The target is the DNA translocase FtsK from Sphingobium, possibly a single domain of it.

Target sequence: MYEGHDGRPEPSRPAPAPTADDAERFTAALSLVVDHQNASTSWLQRQMRIGYNSAQRLIEELERKGVVGPPNHIGKRDVLISAGGQPAIAIATA

Starting nanobody, numbered sequentially along the chain: QVQLVETGGGLVQAGGSLRLSCAASGNIFSILTMGWFRQAPGKQRELVAAILVNGRTNYADSVKGRFTISRDNTKGSVYLQMNSLKPEDTAVYYCAASEFIILTEDEAYWGRGTQVTVSS

Predicted structure:
């Protein structure tokens, strides 16, 4: 633990690129979460009839892509785009 | 890594129509947001239309009702149907794609652009 490193494990290899089936499942999850304004893993699991770990990975990917926020102290997540909202599109002026 | 190639630009009379196509290649199933931007000479690049992987769209006010964006997720393609074209639509049109909901210059993939010229 000592030697000035934070000690966090590093990924042993990069994740594989998504397949078409991965993208289709993700698209369904995106639509359910945004349309219902619900980022609950257990709710998503029931809607999609998938395993809890699969639903959790989808929620985490939605977070990585900016669709949902991180879990708060009770594990709840905000949905960061509204049900009728548009994609947030910005051109950075650098 | 994603590469984008636009086609379909050209010269058209005012009131006419064009259809732009953009083909993505590479890691296309990681793309969340695709869209079209345009830049007229001496002007800033501006959003024209964007579309999420689930089909939700956003349009600039200046093109609403005249332009339609669509995408084919299995091909990684995005299209812009431009109807009722006006001289002020003259610009280089750029295809853009992002893994994220927000397109930023540093995190988006950009095509080389295709010229659209609308003559009066």
């Amino acid at each position: 633990m000592y030697e000035g490193h934070d000690g966090r494990p590093e990924p042993s290899r990069p994740a594989p690129a998504p397949t078409a089936d991965d993208a289709e499942r993700f698209t369904a999850a995106l639509s359910l979460v945004v349309d219902h304004q619900n980022a609950s893993t257990s709710w998503l699991q029931r809607q999609m009839r998938i395993g809890y770990n699969s639903a959790q990975r989808l929620i985490e990917e939605l977070e990585r892509k900016g669709v949902v926020g991180p879990p708060n102290h009770i594990g709840k997540r905000d949905v960061l785009i509204s049900a009728g909202g548009q994609p947030a599109i910005a051109i950075a002026t650098a | 890594q994603v590469q984008l190639v636009e086609t379909g630009g050209g010269l058209v009379q005012a009131g006419g129509s064009l259809r732009l196509s953009c083909a993505a290649s590479g890691n296309i199933f990681s793309i969340l947001t695709m869209g079209w931007f345009r830049q007229a000479p001496g002007k800033q690049r501006e959003l024209v239309a964007a579309i999420l992987v689930n089909g939700r769209t956003n349009y600039a006010d200046s093109v609403k009702g005249r332009f339609t964006i669509s995408r084919d997720n299995t091909k990684g393609s995005v299209y812009l149907q431009m109807n009722s074209l006006k001289p002020e639509d003259t610009a280089v049109y750029y295809c853009a794609a992002s893994e994220f909901i927000i397109l930023t210059e540093d995190e988006a993939y950009w095509g080389r652009g295709t010229q659209v010229t609308v003559s009066s």

All structures and outcomes below are computed predictions, plausible but not confirmed by experiment.

With L52R in the binder's CDR2, the modelled interface deteriorates sharply. Leu52 rests against target Pro87, whereas the arginine variant has no reliable placement on the target. A long, charged side chain probably suits this nonpolar contact poorly. The starting design remains the incumbent.

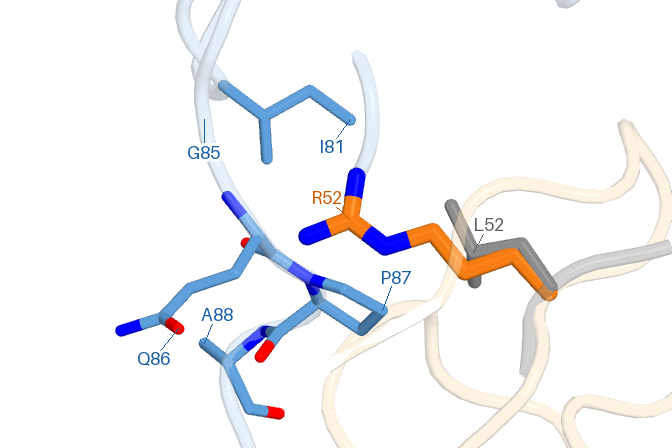
L52R laid onto the earlier design's pose near target Gln86, Pro87 and Ala88, with the old side chain gray, the new one orange and target residues blue. In every panel, a dashed line is a polar contact in that particular model; the discussion ignores those that don't recur across predictions.

N27V, in CDR1, also causes a large deterioration and is discarded. Binder Asn27 only grazes target Ala17 and Pro18, yet the valine variant cannot be positioned with any certainty. Such marginal contacts do not explain the loss.

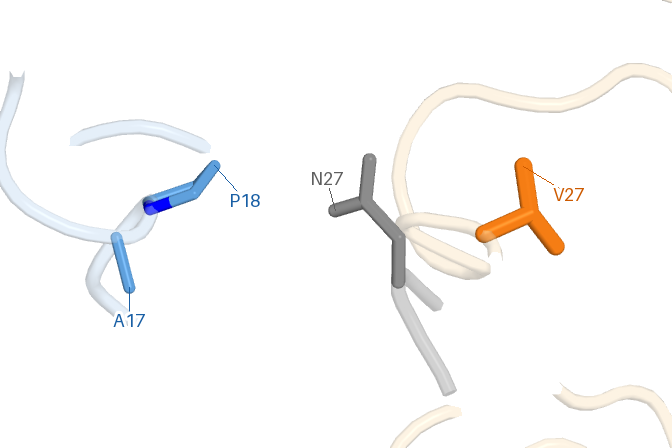
N27V beside target Ala17 and Pro18.

N54T, in CDR2, leaves the modelled interface essentially unchanged. Binder Asn54 lies against target Leu30 and hydrogen-bonds to Ser31 on the same helix. Threonine gives up the bond but keeps the Leu30 contact, which may be enough here. The incumbent retains asparagine.

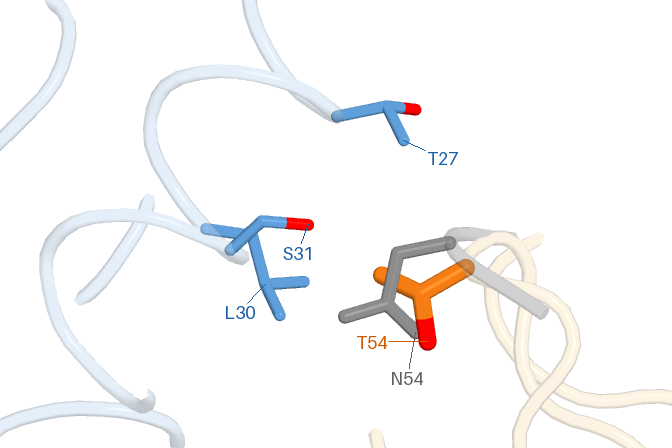
N54T with target Thr27, Leu30 and Ser31.

Under R56S, the modelled interface deteriorates severely. Arg56 in CDR2 donates hydrogen bonds to the backbone of target Ala83 and Gly85, and the serine variant finds no dependable pose. Serine is probably too short to reach this loop and offers little nonpolar surface in exchange, so arginine stays.

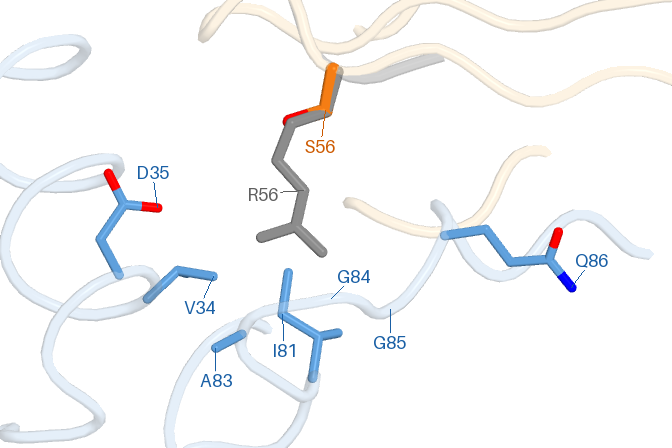
R56S laid onto the earlier design's pose near target Val34, Asp35, Ala83 and Gly85.

The combination L32Y+L52D+R56Y brings a steep deterioration and is dropped. It replaces the CDR1 leucine that touches target Lys65, the CDR2 leucine against Pro87 and the arginine bonded to Ala83 and Gly85. The variant's placement is uncertain, and no single mutation can be assigned the loss.

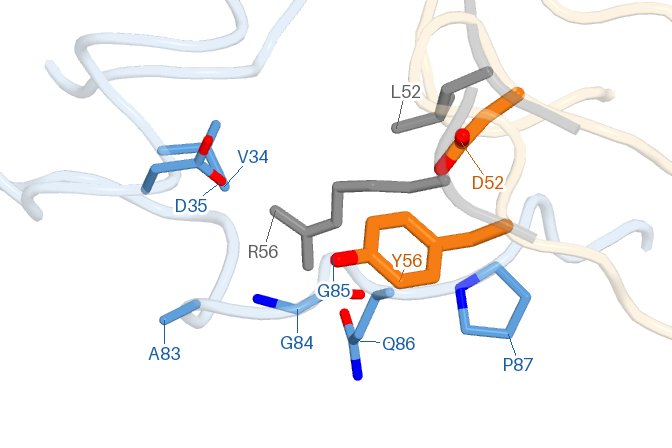
R56Y and L52D near target Asp35, Ala83, Gly85 and Pro87.

With T33L in CDR1, the modelled interface improves. Threonine only skims target Ile89, while the longer, nonpolar leucine settles against it, a hydrophobic match that plausibly accounts for the gain. Binder Asn58 also acquires a hydrogen bond to the backbone of target Pro87. This variant becomes the incumbent.

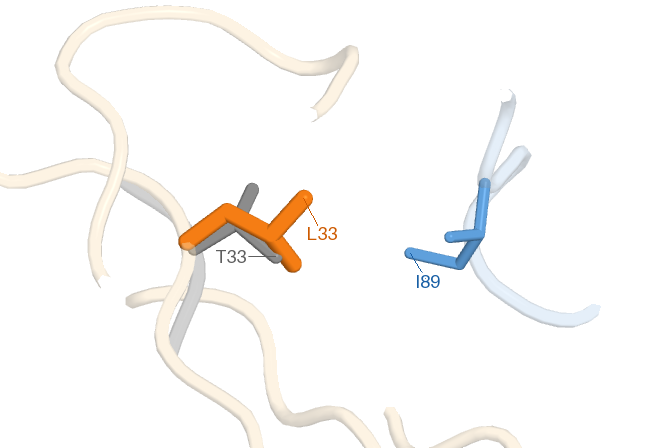
T33L beside target Ile89.

R56V makes no appreciable difference and is not retained. In the incumbent, Arg56 forms a salt bridge with target Asp35 and hydrogen bonds to the backbone of Ser82, Ala83 and Gly85. Valine instead lies against Gly85 and Gln86, while binder Leu52 and Asn58 lose contact with target Pro87 and Gln86, respectively. Nonpolar packing may compensate in a way that serine could not, although serine was tried before Leu33 was present.

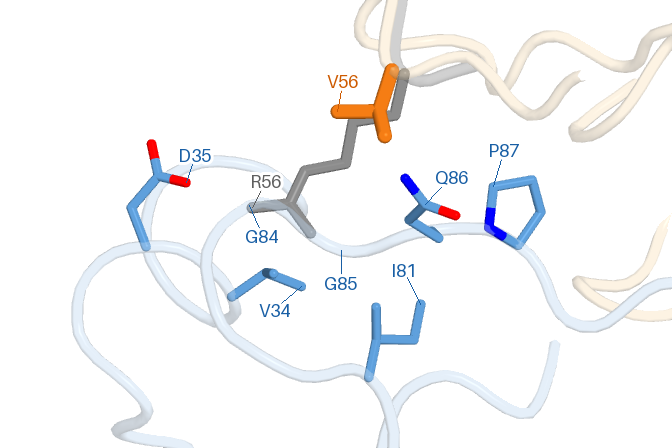
R56V with target Asp35, Gly85, Gln86 and Pro87.

The modelled interface deteriorates with N54S, so the incumbent stands. Serine only brushes target Thr27, Leu30 and Ser31, losing both the Leu30 packing and the Ser31 hydrogen bond, and binder Leu52 leaves target Pro87. Since threonine was tolerated without that bond, the loss of bulk against Leu30 is the likelier cause.

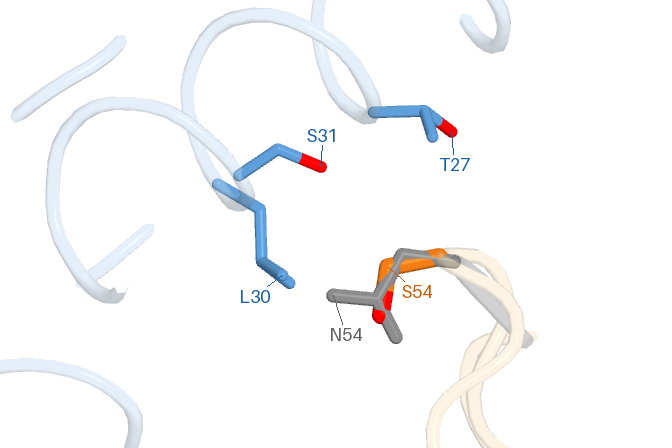
N54S with target Thr27, Leu30 and Ser31.

L32F produces a deterioration and is set aside. Binder Leu32 touches target Phe26 and Lys65, and phenylalanine additionally reaches Leu30 and Val67. Elsewhere, binder Leu47 gains target Ile91, but binder Asn58 loses its Gln86 contact and its bond to the Pro87 backbone. The ring may be too bulky for this recess, shifting the binder despite the added contacts.

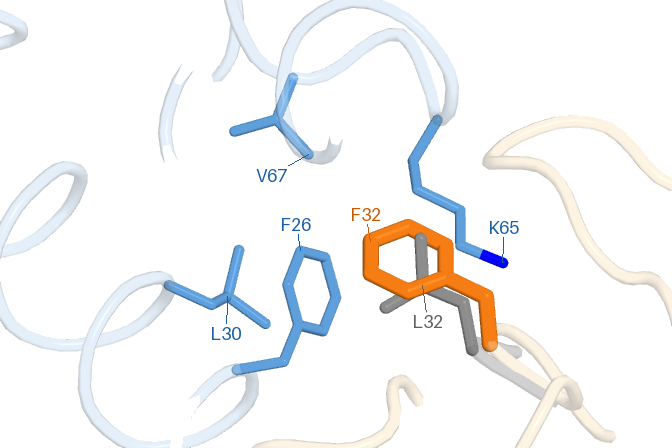
L32F among target Phe26, Leu30, Lys65 and Val67.

For N54S+T57G+F100N, the modelled interface deteriorates, and none of the mutations is kept. Binder Ser54 again makes only glancing contact with the helix, Gly57 gives up threonine's faint contact with target Gln86 and Pro87, and Asn100 in CDR3 scarcely reaches target Lys65, against which phenylalanine rested. Binder Arg56 and Asn58 lose their bonds to the backbone of target Ala83 and Pro87, respectively. N54S is unfavorable alone, so the effect of the other two is unresolved.

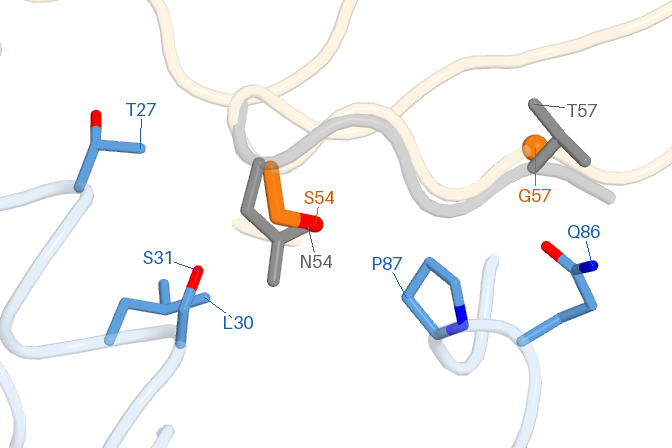
N54S and T57G near target Leu30, Ser31, Gln86 and Pro87.

L32V improves the modelled interface and joins Leu33 in the incumbent. Valine preserves leucine's contacts with target Phe26 and Lys65, and binder Leu52 now reaches target Leu30. Together with the phenylalanine result, this suggests that a compact side chain here lets neighboring residues seat more closely.

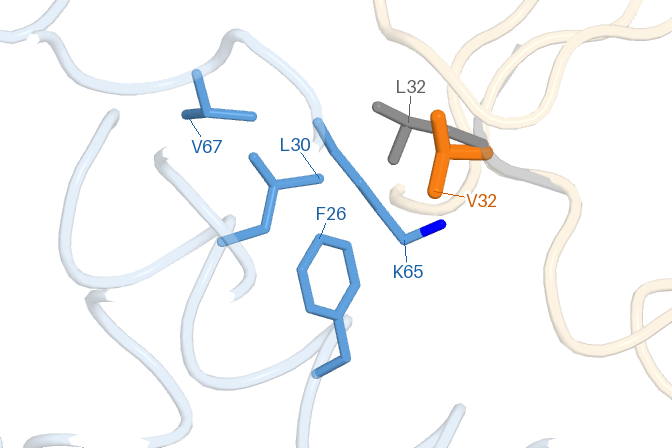
L32V among target Phe26, Leu30, Lys65 and Val67.

A large deterioration follows F29I in CDR1, and phenylalanine is retained. Its ring spans target Pro18, Thr19, Ala20 and Ala23, where a loop enters a helix. Isoleucine reaches only the first two, and binder Ser30 loses contact with target Pro18. This site appears to need a broad side chain, as hydrophobicity alone does not suffice.

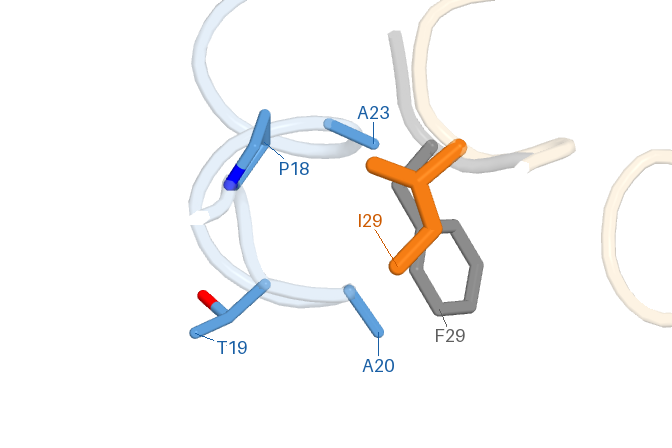
F29I with target Pro18, Thr19, Ala20 and Ala23.

With E105P in CDR3, the modelled interface holds roughly steady. Glutamate passes lightly over target Ala92 and Thr93, whereas proline sits against Ala92. This small nonpolar contact near the target's C-terminus seems to add little, and the incumbent is unchanged.

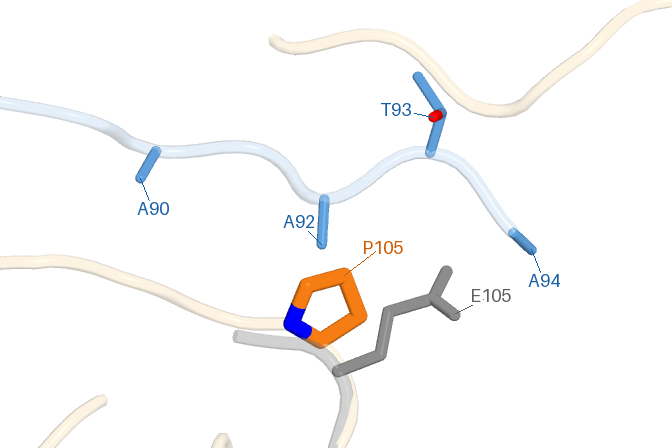
E105P near target Ala90, Ala92 and Thr93.

N54D+I101V+E105P yields an improvement, and all three mutations are carried forward. Binder Asp54 keeps the contact with target Leu30 and the hydrogen bond to Ser31. Val101 in CDR3 maintains the backbone pairing with target Lys65 and the contacts with Gly66 and Ile81, but not Val67. Binder Pro105 now lies against target Ala90 and Ile91. Binder Arg56 gains target Val34 while losing its bonds to Ser82 and Gly85. E105P was neutral alone, and this variant cannot apportion the gain among the three.

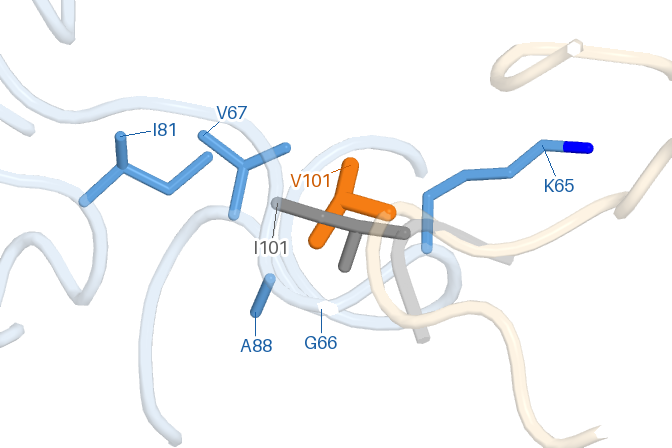
I101V near target Lys65, Gly66, Val67 and Ile81.

Under D54T, the modelled interface deteriorates, and aspartate stays. Threonine touches target Leu30 and Ser31 but forms no hydrogen bond. Binder Arg56 trades target Val34 for a bond to Gly85, and binder Val101 picks up target Val67. Because threonine earlier matched asparagine, the carboxylate may be a better partner for the Ser31 hydroxyl than the amide, although the surrounding sequence also differs.

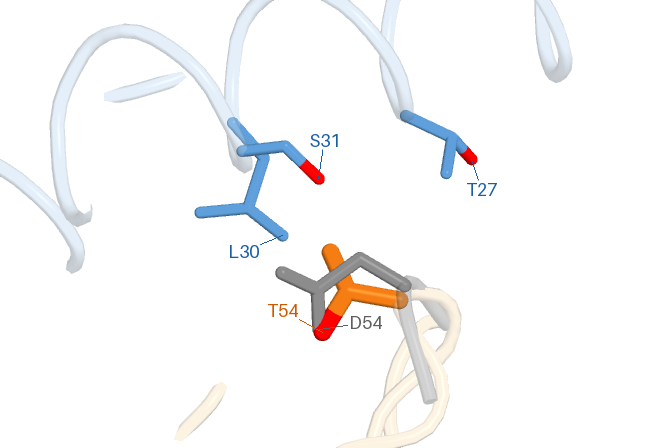
D54T with target Thr27, Leu30 and Ser31.

V53Y, in CDR2, makes the modelled interface deteriorate heavily and is not adopted. Valine contacts target Thr27, tyrosine extends to Ala23 as well, and binder Ile102 gains target Ala88. These added contacts do not explain the loss, though the large ring may crowd the helix face.

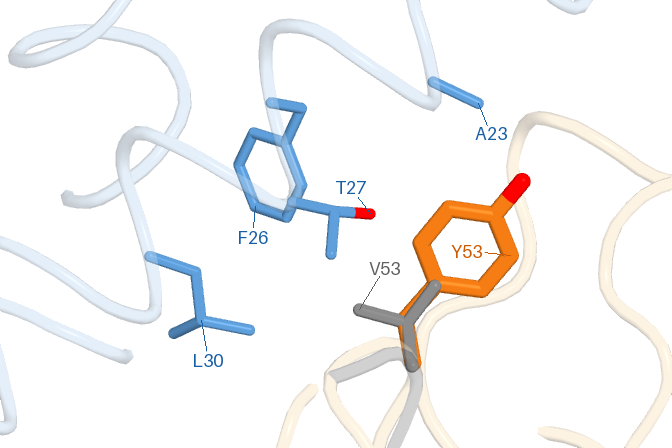
V53Y near target Ala23, Phe26, Thr27 and Leu30.

The best design overall carries L32V+T33L+N54D+I101V+E105P, and its modelled interface is well defined and greatly improved over the start.

Final sequence: QVQLVETGGGLVQAGGSLRLSCAASGNIFSIVLMGWFRQAPGKQRELVAAILVDGRTNYADSVKGRFTISRDNTKGSVYLQMNSLKPEDTAVYYCAASEFVILTPDEAYWGRGTQVTVSS

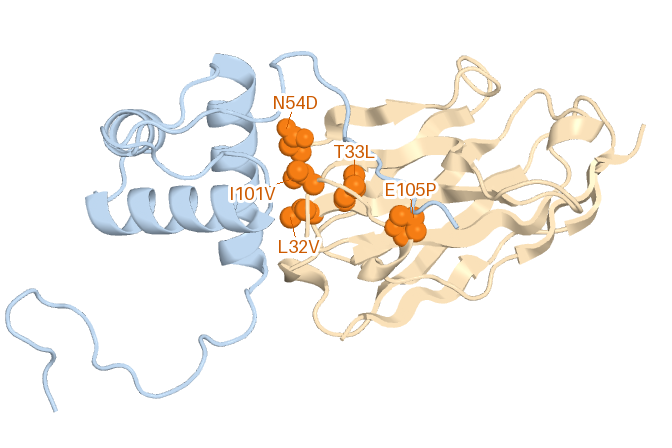
The final complex, with the target pale blue, the binder pale orange and side chains that differ from the start as orange spheres.

Along the target's Ala20 to Asp35 helix, the predictions favor a broad aromatic ring at binder position 29 and compact nonpolar side chains at 32 and 53, facing target Phe26 and Thr27. Binder Leu52 and Asp54 cover target Leu30, with the aspartate bonded to Ser31. Binder Arg56 pairs with target Asp35 and the Ala83 backbone, although valine is tolerated in the one background tried.

On the target's Pro87 to Ile91 stretch, the predictions favor nonpolar partners: binder Leu33, which finally rests against Pro87, framework Phe37 and Leu47, and CDR3 Ile102 and Pro105. Hydrogen bonds to the target backbone complete the fit, from binder Asn58 to Pro87, Val101 to Lys65, and Leu103 to Ala88 and Ala90. Binder Ser30, Glu99 and Phe100 also engage target Lys65.

The predictions disfavor aromatic bulk at binder positions 32 and 53, isoleucine at 29, arginine at 52, serine at 54 or 56, and valine at 27. Side chains sized to their sites fare better than those that merely touch more of the target.